Designing a nanobody against Natrinema transcription initiation factor TFB

A leucine in a loop, offering both a hydrophobic side chain and a backbone open to hydrogen bonding, marks this site on transcription initiation factor TFB from Natrinema. Charged residues on helices flank it. All structures here are computer models, and every effect on binding is predicted from them rather than measured.

Target sequence: MNVELELPAQPIAATDRILRLATELEVPDHVRRRALELAQRACERGLTIGCRPSGVAAGCLYLAAQRVGLCLSQQRIADIASTSPNTLRSRRDELLEIDT

Starting nanobody: QVQLQESGGGLVQAGGSLRLSCAASAALFSRANMGWYRQAPGKERAAAAAARRDGNTGAADSVKGRFTISRDNAKNTVYLQMNSLKPEDTAVYYCAAIVFSGRLTYYWGQGTQVTVSS

Computed backbone of the complex, before any changes:
Amino acid sequence: MNVELELPAQPIAATDRILRLATELEVPDHVRRRALELAQRACERGLTIGCRPSGVAAGCLYLAAQRVGLCLSQQRIADIASTSPNTLRSRRDELLEIDT
Amino acid sequence: QVQLQESGGGLVQAGGSLRLSCAASAALFSRANMGWYRQAPGKERAAAAAARRDGNTGAADSVKGRFTISRDNAKNTVYLQMNSLKPEDTAVYYCAAIVFSGRLTYYWGQGTQVTVSS
């Protein structure tokens, strides 16, 4: 991921939002890294087109935290991300299908 | 039975426009996020545009501002309006229906060739 790419692979629109969320929620680095990986995978699969970056970021961070047993409130994440818990849950559900 | 049927591909000069159509069965369309993907020669298939069940639409950054997806629920059809076409848009374009029902399933059309000449 640190290699400069000439292809039209785009920086993930949700990346900045994930970094901000991870900082404000004080999550461990491995949770942040996993959230970024989920966002990248979703983008590659075309699952983020038509979604607001804030919702994608909220879903990615929530699922990444959940996987390691870190109990974060959906409402708190949604508030910080400026999205809704419903949107967070919708994105989380789609992400579950690609989180292997 | 065919669940996704694409049409509208062809040969066009650079700067021109094409409109692709994809008709889906009613059962599939009502449950799916609809999308257009493309595969250029020697490249991997990539998402170009999506029209989600909730009504939100978008296009990949590489075609944003030139490609517009629309969804006609009454006709169970999605359209891809492609404007200001460039030779690098040459690809096979695939309609996709993406369903989340306990697992993620992609249903694919057969593809339609779009060729943009200089």
């Amino acid at each position: 991921m640190n290699v400069e790419l000439e292809l039209p692979a785009q920086p993930i629109a949700a990346t900045d939002r994930i970094l901000r969320l991870a900082t404000e929620l004080e999550v461990p680095d491995h949770v942040r890294r996993r959230a970024l990986e989920l966002a990248q995978r979703a983008c590659e699969r075309g699952l983020t087109i038509g979604c607001r970056p804030s919702g994608v970021a909220a879903g990615c961070l929530y699922l990444a935290a959940q996987r390691v047993g870190l109990c974060l409130s959906q409402q708190r994440i949604a508030d910080i991300a400026s999205t809704s818990p419903n949107t967070l849950r919708s994105r989380r559900d789609e992400l579950l299908e690609i989180d292997t | 039975q065919v669940q996704l049927q694409e049409s509208g591909g062809g040969l066009v000069q650079a700067g021109g426009s094409l409109r692709l159509s994809c008709a889906a069965s009613a059962a599939l369309f009502s449950r799916a996020n609809m999308g257009w993907y493309r595969q250029a020669p020697g490249k991997e298939r990539a998402a170009a545009a999506a029209a989600r069940r909730d009504g939100n639409t978008g296009a990949a950054d590489s075609v944003k501002g030139r490609f517009t997806i629309s969804r006609d629920n009454a006709k169970n059809t999605v359209y891809l309006q492609m404007n200001s076409l460039k030779p690098e848009d040459t690809a096979v374009y695939y309609c996709a229906a993406i369903v989340f029902s306990g697992r993620l399933t992609y249903y694919w059309g057969q593809g339609t060739q779009v060729t943009v000449s200089s």

Numbering runs sequentially along each chain, without an antibody scheme. The site comprises the target's loop residues Gly46, Leu47, Ile49, Gly50 and Cys51 and its helical residues Arg45, Arg91, Glu94, Glu97 and Ile98. Every change is made to the binder, and each step is compared with the baseline, the best design so far.

Step 1. Q: Do N56G and V99L damage binding? Asn56 in CDR2 grazes target Gly50, and Val99 in CDR3 has no lasting target contact. A: They don't; predicted binding improves, and both enter the baseline. Gly56 still grazes Gly50 and Leu99 finds no regular partner, so the contacts do not explain the gain.

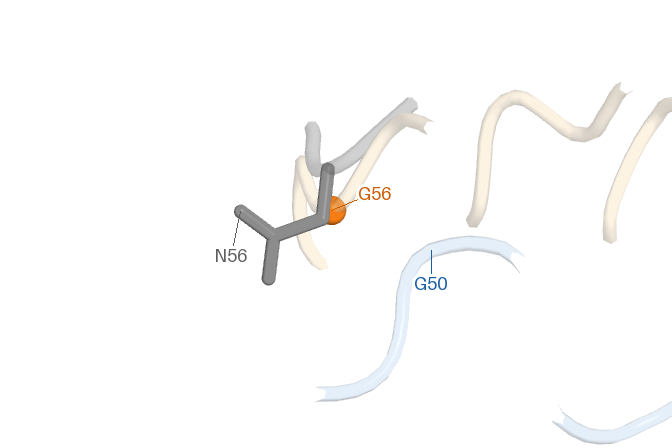
N56G beside target Gly50, with the old side chain gray, the new residue orange and the target blue. Dashes in these pictures mark polar contacts in a single prediction; the description keeps to bonds found in a majority of the models.

Step 2. Q: Does binding rise after G56I and Y106L? Gly56 lies lightly against target Gly50, and Tyr106 in CDR3 hydrogen-bonds to the backbone of target Arg45. A: No, predicted binding falls sharply, and the baseline stands. The variant cannot be placed reliably. Isoleucine may crowd the target loop, or leucine may be a poor substitute for an aromatic ring.

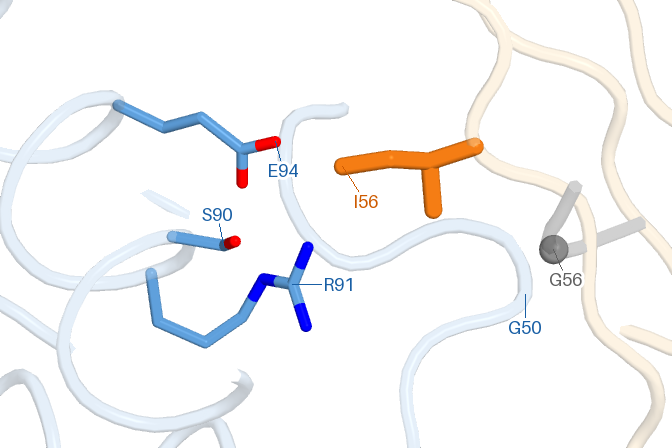
G56I with target Gly50, Ser90, Arg91 and Glu94.

Step 3. Q: Does the variant with L104V and Y106I hold on more tightly? Leu104 in CDR3 rests on target Leu47 and bonds through its backbone to target Glu97, while Tyr106 bonds to target Arg45. A: Seemingly not; its modelled grip loosens, and both changes are dropped. Val104 lies against Leu47 and Glu97 without the hydrogen bond, and Ile106 loses steady contact. Either loss could be responsible.

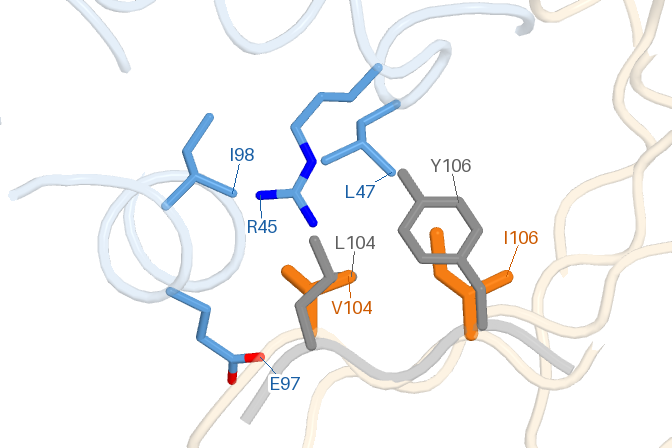
L104V and Y106I with target Arg45, Leu47, Glu97 and Ile98.

Step 4. Q: Does F100S harm binding? Phe100 in CDR3 presses against target Leu47, Glu94 and Glu97. A: It does; predicted binding suffers greatly, so phenylalanine stays. Ser100 only brushes target Asp93 and Glu94, and new packing of binder Leu104 against Glu97 does not compensate. The ring probably covers the leucine and the glutamates' carbon chains, a surface serine is too small to span.

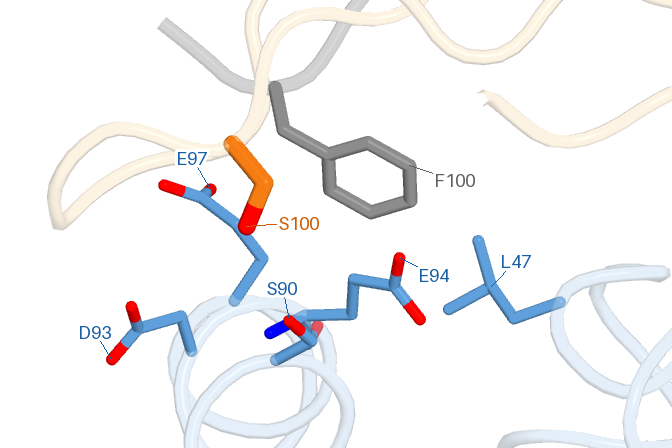
F100S with target Leu47, Asp93, Glu94 and Glu97.

Step 5. Q: Does binding strengthen after R52K and G56A? Arg52 in CDR2 hydrogen-bonds to the target's Leu47 backbone, lies along Gly50 and Cys51, and forms a salt bridge with Glu94, close to positively charged Arg91. Binder Gly56 skims Gly50. A: No, computed binding drops steeply, and neither change is kept. No dependable complex emerges. Lysine retains the charge but may miss the contacts of arginine's broad, flat tip, though alanine could also be at fault.

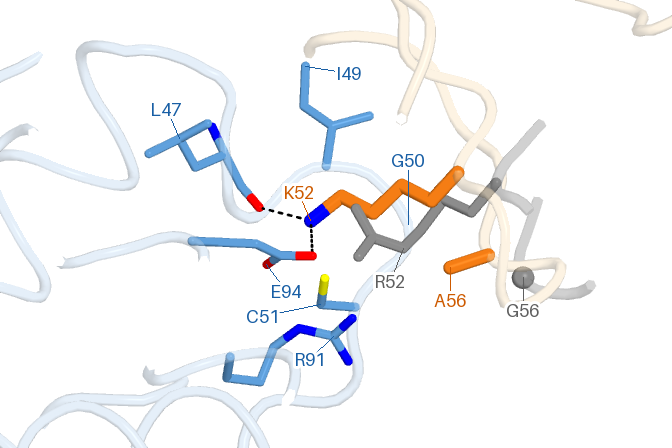
R52K and G56A with target Leu47, Gly50, Cys51, Arg91 and Glu94.

Step 6. Q: Do A59Y and L104N give a tighter hold? Ala59 in CDR2 just reaches target Ile49, and Leu104 meets target Leu47 and Glu97. A: Seemingly not; the predicted grip is far looser, and the baseline remains. The binder's placement is uncertain. Polar asparagine may suit Leu47 poorly, or tyrosine may be too large beside Ile49.

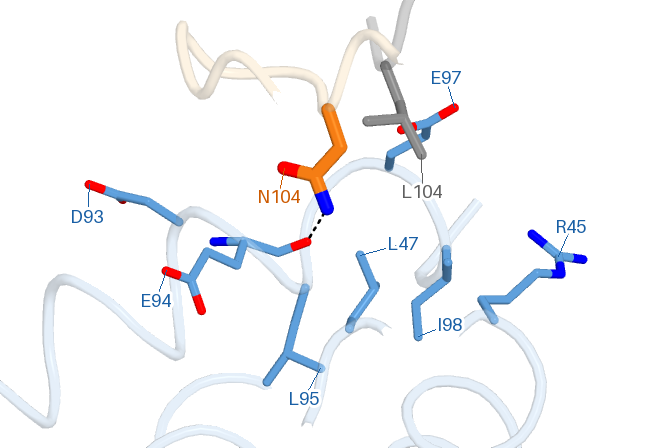
L104N with target Arg45, Leu47, Glu94, Glu97 and Ile98.

Step 7. Q: Is binding damaged by F100S with Y106W? Phe100 covers target Leu47, Glu94 and Glu97, and Tyr106 bonds to target Arg45. A: It is; predicted binding suffers, and the pair is discarded. Ser100 again makes only faint contact, while Trp106 settles on Leu47. Binder Asn33 gains a hydrogen bond to Glu94 and Leu104 packs against both glutamates, but binder Asp54 loses its salt bridge to target Arg91. The setback is milder than with F100S alone, perhaps because tryptophan restores some cover over Leu47.

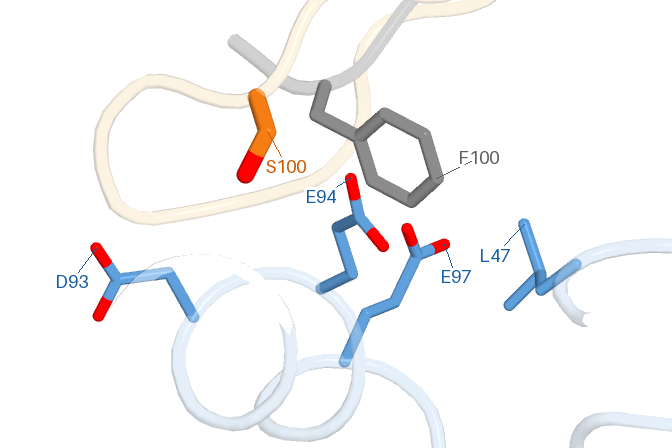
F100S with target Leu47, Asp93, Glu94 and Glu97.

Step 8. Q: Does binding rise with L104F and Y106R? Leu104 engages target Leu47 and Glu97, and Tyr106 reaches the backbone of target Arg45. A: No, it is predicted to fall a long way, leaving the baseline unchanged. There is no trustworthy structure to inspect. Arginine might be repelled by Arg45, and phenylalanine might not fit leucine's space.

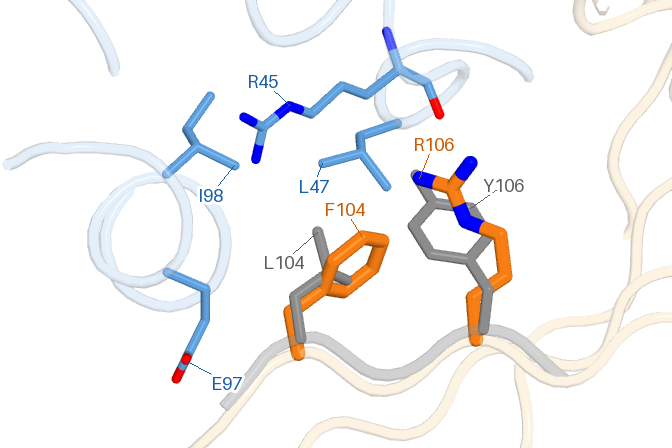
L104F and Y106R, overlaid on the baseline's pose, with target Arg45, Leu47, Glu97 and Ile98.

Step 9. Q: Does the variant with R52K and F100L grip more firmly? Arg52 and Phe100 both contact target Leu47 and Glu94. A: Apparently not; its computed hold is much weaker, and it is set aside. Its contacts cannot be read with confidence. Charge and hydrophobicity are preserved, which suggests that shape matters at one or both positions.

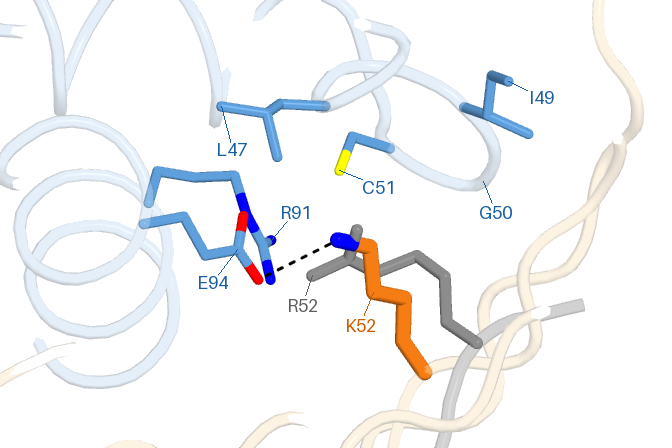
R52K with target Leu47, Gly50, Cys51, Arg91 and Glu94.

Step 10. Q: Do G56T and G58F impair binding? Both CDR2 glycines graze target Gly50, and Gly58 also brushes target Ile49. A: They do; expected binding suffers badly, and the glycines stay. No convincing arrangement is found. This stretch may pass too close to the target loop to accommodate larger side chains.

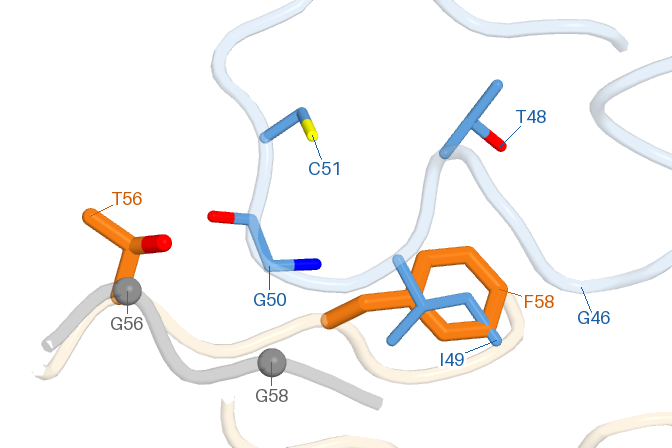
G56T and G58F, overlaid on the baseline's pose, with target Gly46, Thr48, Ile49, Gly50 and Cys51.

Step 11. Q: Does binding increase after A59W and R103H? Ala59 lightly touches target Ile49, and the backbone of Arg103 in CDR3 hydrogen-bonds to target Glu97. A: No, predicted binding falls heavily, so the baseline holds. The docking is unreliable. As in step 6, a large ring at position 59 may crowd Ile49, but neither step tests that alone.

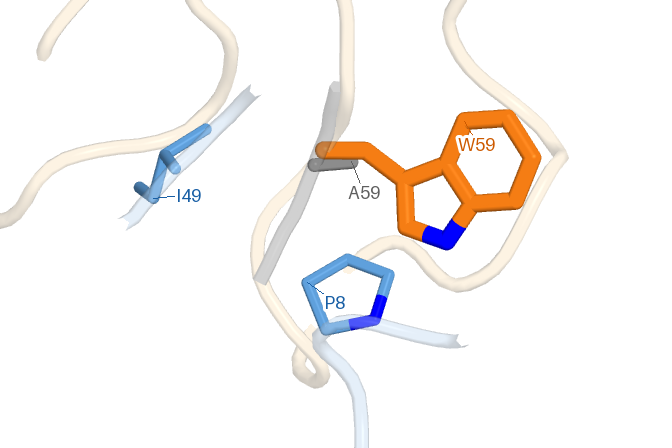
A59W with target Pro8 and Ile49.

Step 12. Q: Do G56F and G102A weaken binding? Gly56 skims target Gly50, and Gly102 in CDR3 skims target Glu97. A: They do; the computed loss is large, and neither is retained. The model settles on no clear binding mode. Replacing either glycine could add unwanted bulk or restrict a useful backbone bend.

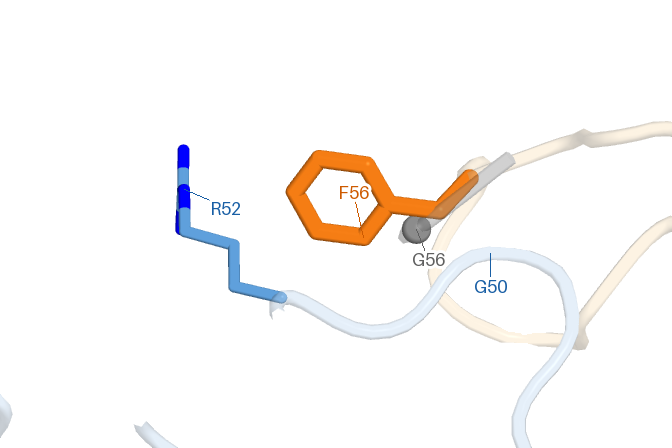
G56F with the target's Gly50 and Arg52.

Step 13. Q: Do R52N and I98P tighten the binder's hold? Arg52 links the target loop to Glu94, and the binder's Ile98 in CDR3 leans on target Leu47. A: Seemingly not; the predicted grip slackens greatly, and the baseline is kept. The new interface is too uncertain to describe. Asparagine is short and uncharged, so it probably cannot replace the salt bridge, while proline may distort the base of CDR3.

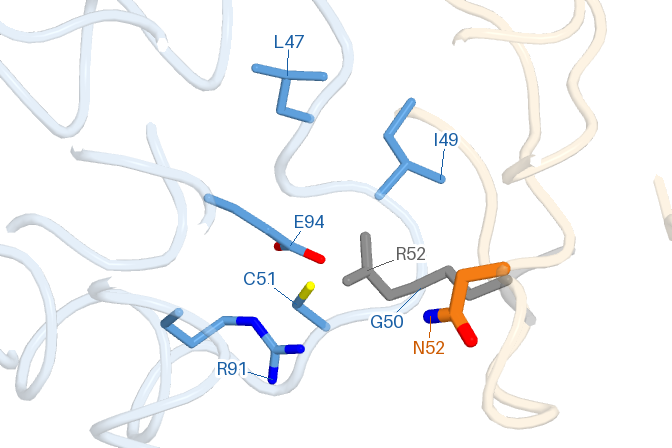
R52N, overlaid on the baseline's pose, with target Leu47, Gly50, Cys51, Arg91 and Glu94.

Step 14. Q: Does binding rise after S101G and R103K? Ser101 in CDR3 has no consistent partner, and Arg103 bonds through its backbone to target Glu97. A: Yes, predicted binding rises sharply, and both changes join the baseline. Gly101 gains a backbone hydrogen bond to Glu97, and Lys103 keeps the existing one. Glycine may let the loop turn toward the glutamate, although the two changes are not tested separately.

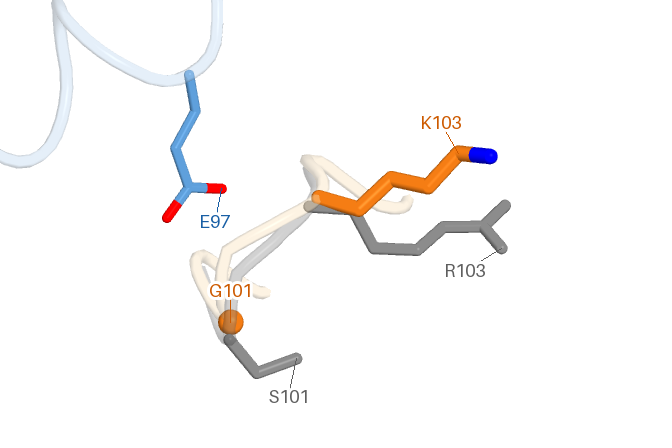
S101G and R103K with target Glu97.

Step 15. Q: Does the Y106F variant hold on more tightly? Tyr106 hydrogen-bonds to the backbone of target Arg45. A: Seemingly yes; predicted binding improves, and this becomes the baseline. Phe106 only brushes target Arg45 and Leu47, and binder Lys103 loses its bond to target Glu97, so the contacts leave the gain unexplained. The hydroxyl appears dispensable, and the earlier variants at this position are consistent with a preference for an aromatic ring.

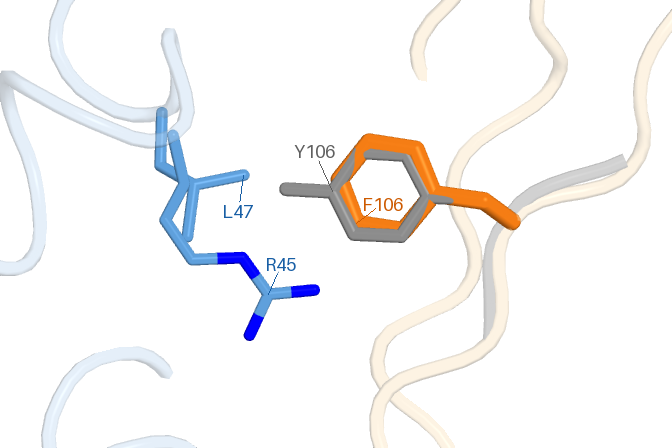
Y106F with target Arg45 and Leu47.

Step 16. Q: Do G101Y and G102S damage binding? Both glycines now hydrogen-bond through their backbones to target Glu97. A: They do; predicted binding suffers severely, and the baseline stands. Tyr101 makes no stable contact and Ser102 merely grazes Glu97, although binder Leu104 gains packing there. The loop probably needs glycine's flexibility at one or both positions to present its backbone.

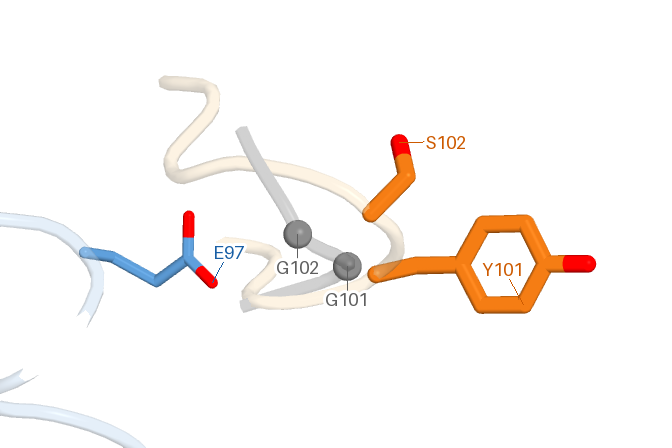
G101Y and G102S with target Glu97.

The best design overall comes from step 15 and carries N56G, V99L, S101G, R103K and Y106F. Its interface is modelled with confidence, and it is predicted to bind far better than the starting nanobody.

Final sequence: QVQLQESGGGLVQAGGSLRLSCAASAALFSRANMGWYRQAPGKERAAAAAARRDGGTGAADSVKGRFTISRDNAKNTVYLQMNSLKPEDTAVYYCAAILFGGKLTFYWGQGTQVTVSS

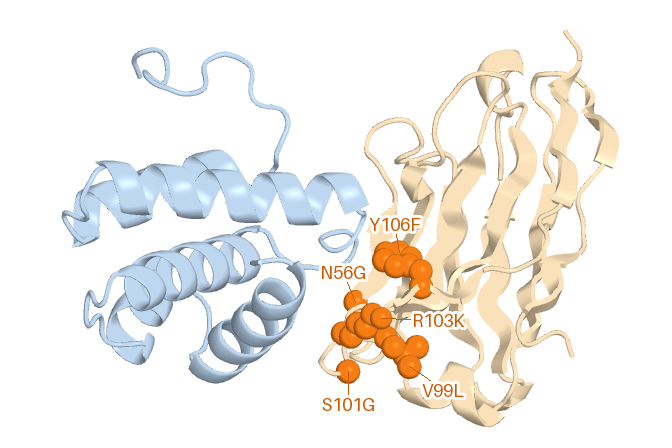
The whole final complex, with the target pale blue, the binder pale orange and side chains that differ from the start as orange spheres.

The predictions favor a binder that covers target Leu47 while engaging the nearby glutamates. In CDR3, Phe100 has the clearest support, lying across Leu47, Glu94 and Glu97, with binder Ile98 adding hydrophobic contact to Leu47. The backbones of Gly101, Gly102 and Leu104 bond to Glu97, and phenylalanine is preferred to tyrosine at position 106.

In CDR2, the models favor Arg52 spanning the target loop and Glu94, Asp54 paired with target Arg91, and Ala50 against target Ile49. Framework Tyr37 bonds to the backbone of target Arg45. Of these, only Arg52 is ever varied.

The predictions argue most directly against serine at binder position 100. On the weaker evidence of paired changes, they also discourage replacing Arg52 or Leu104, adding bulk at 56, 58 or 59, giving up the glycines at 101 and 102, and removing the aromatic ring at 106.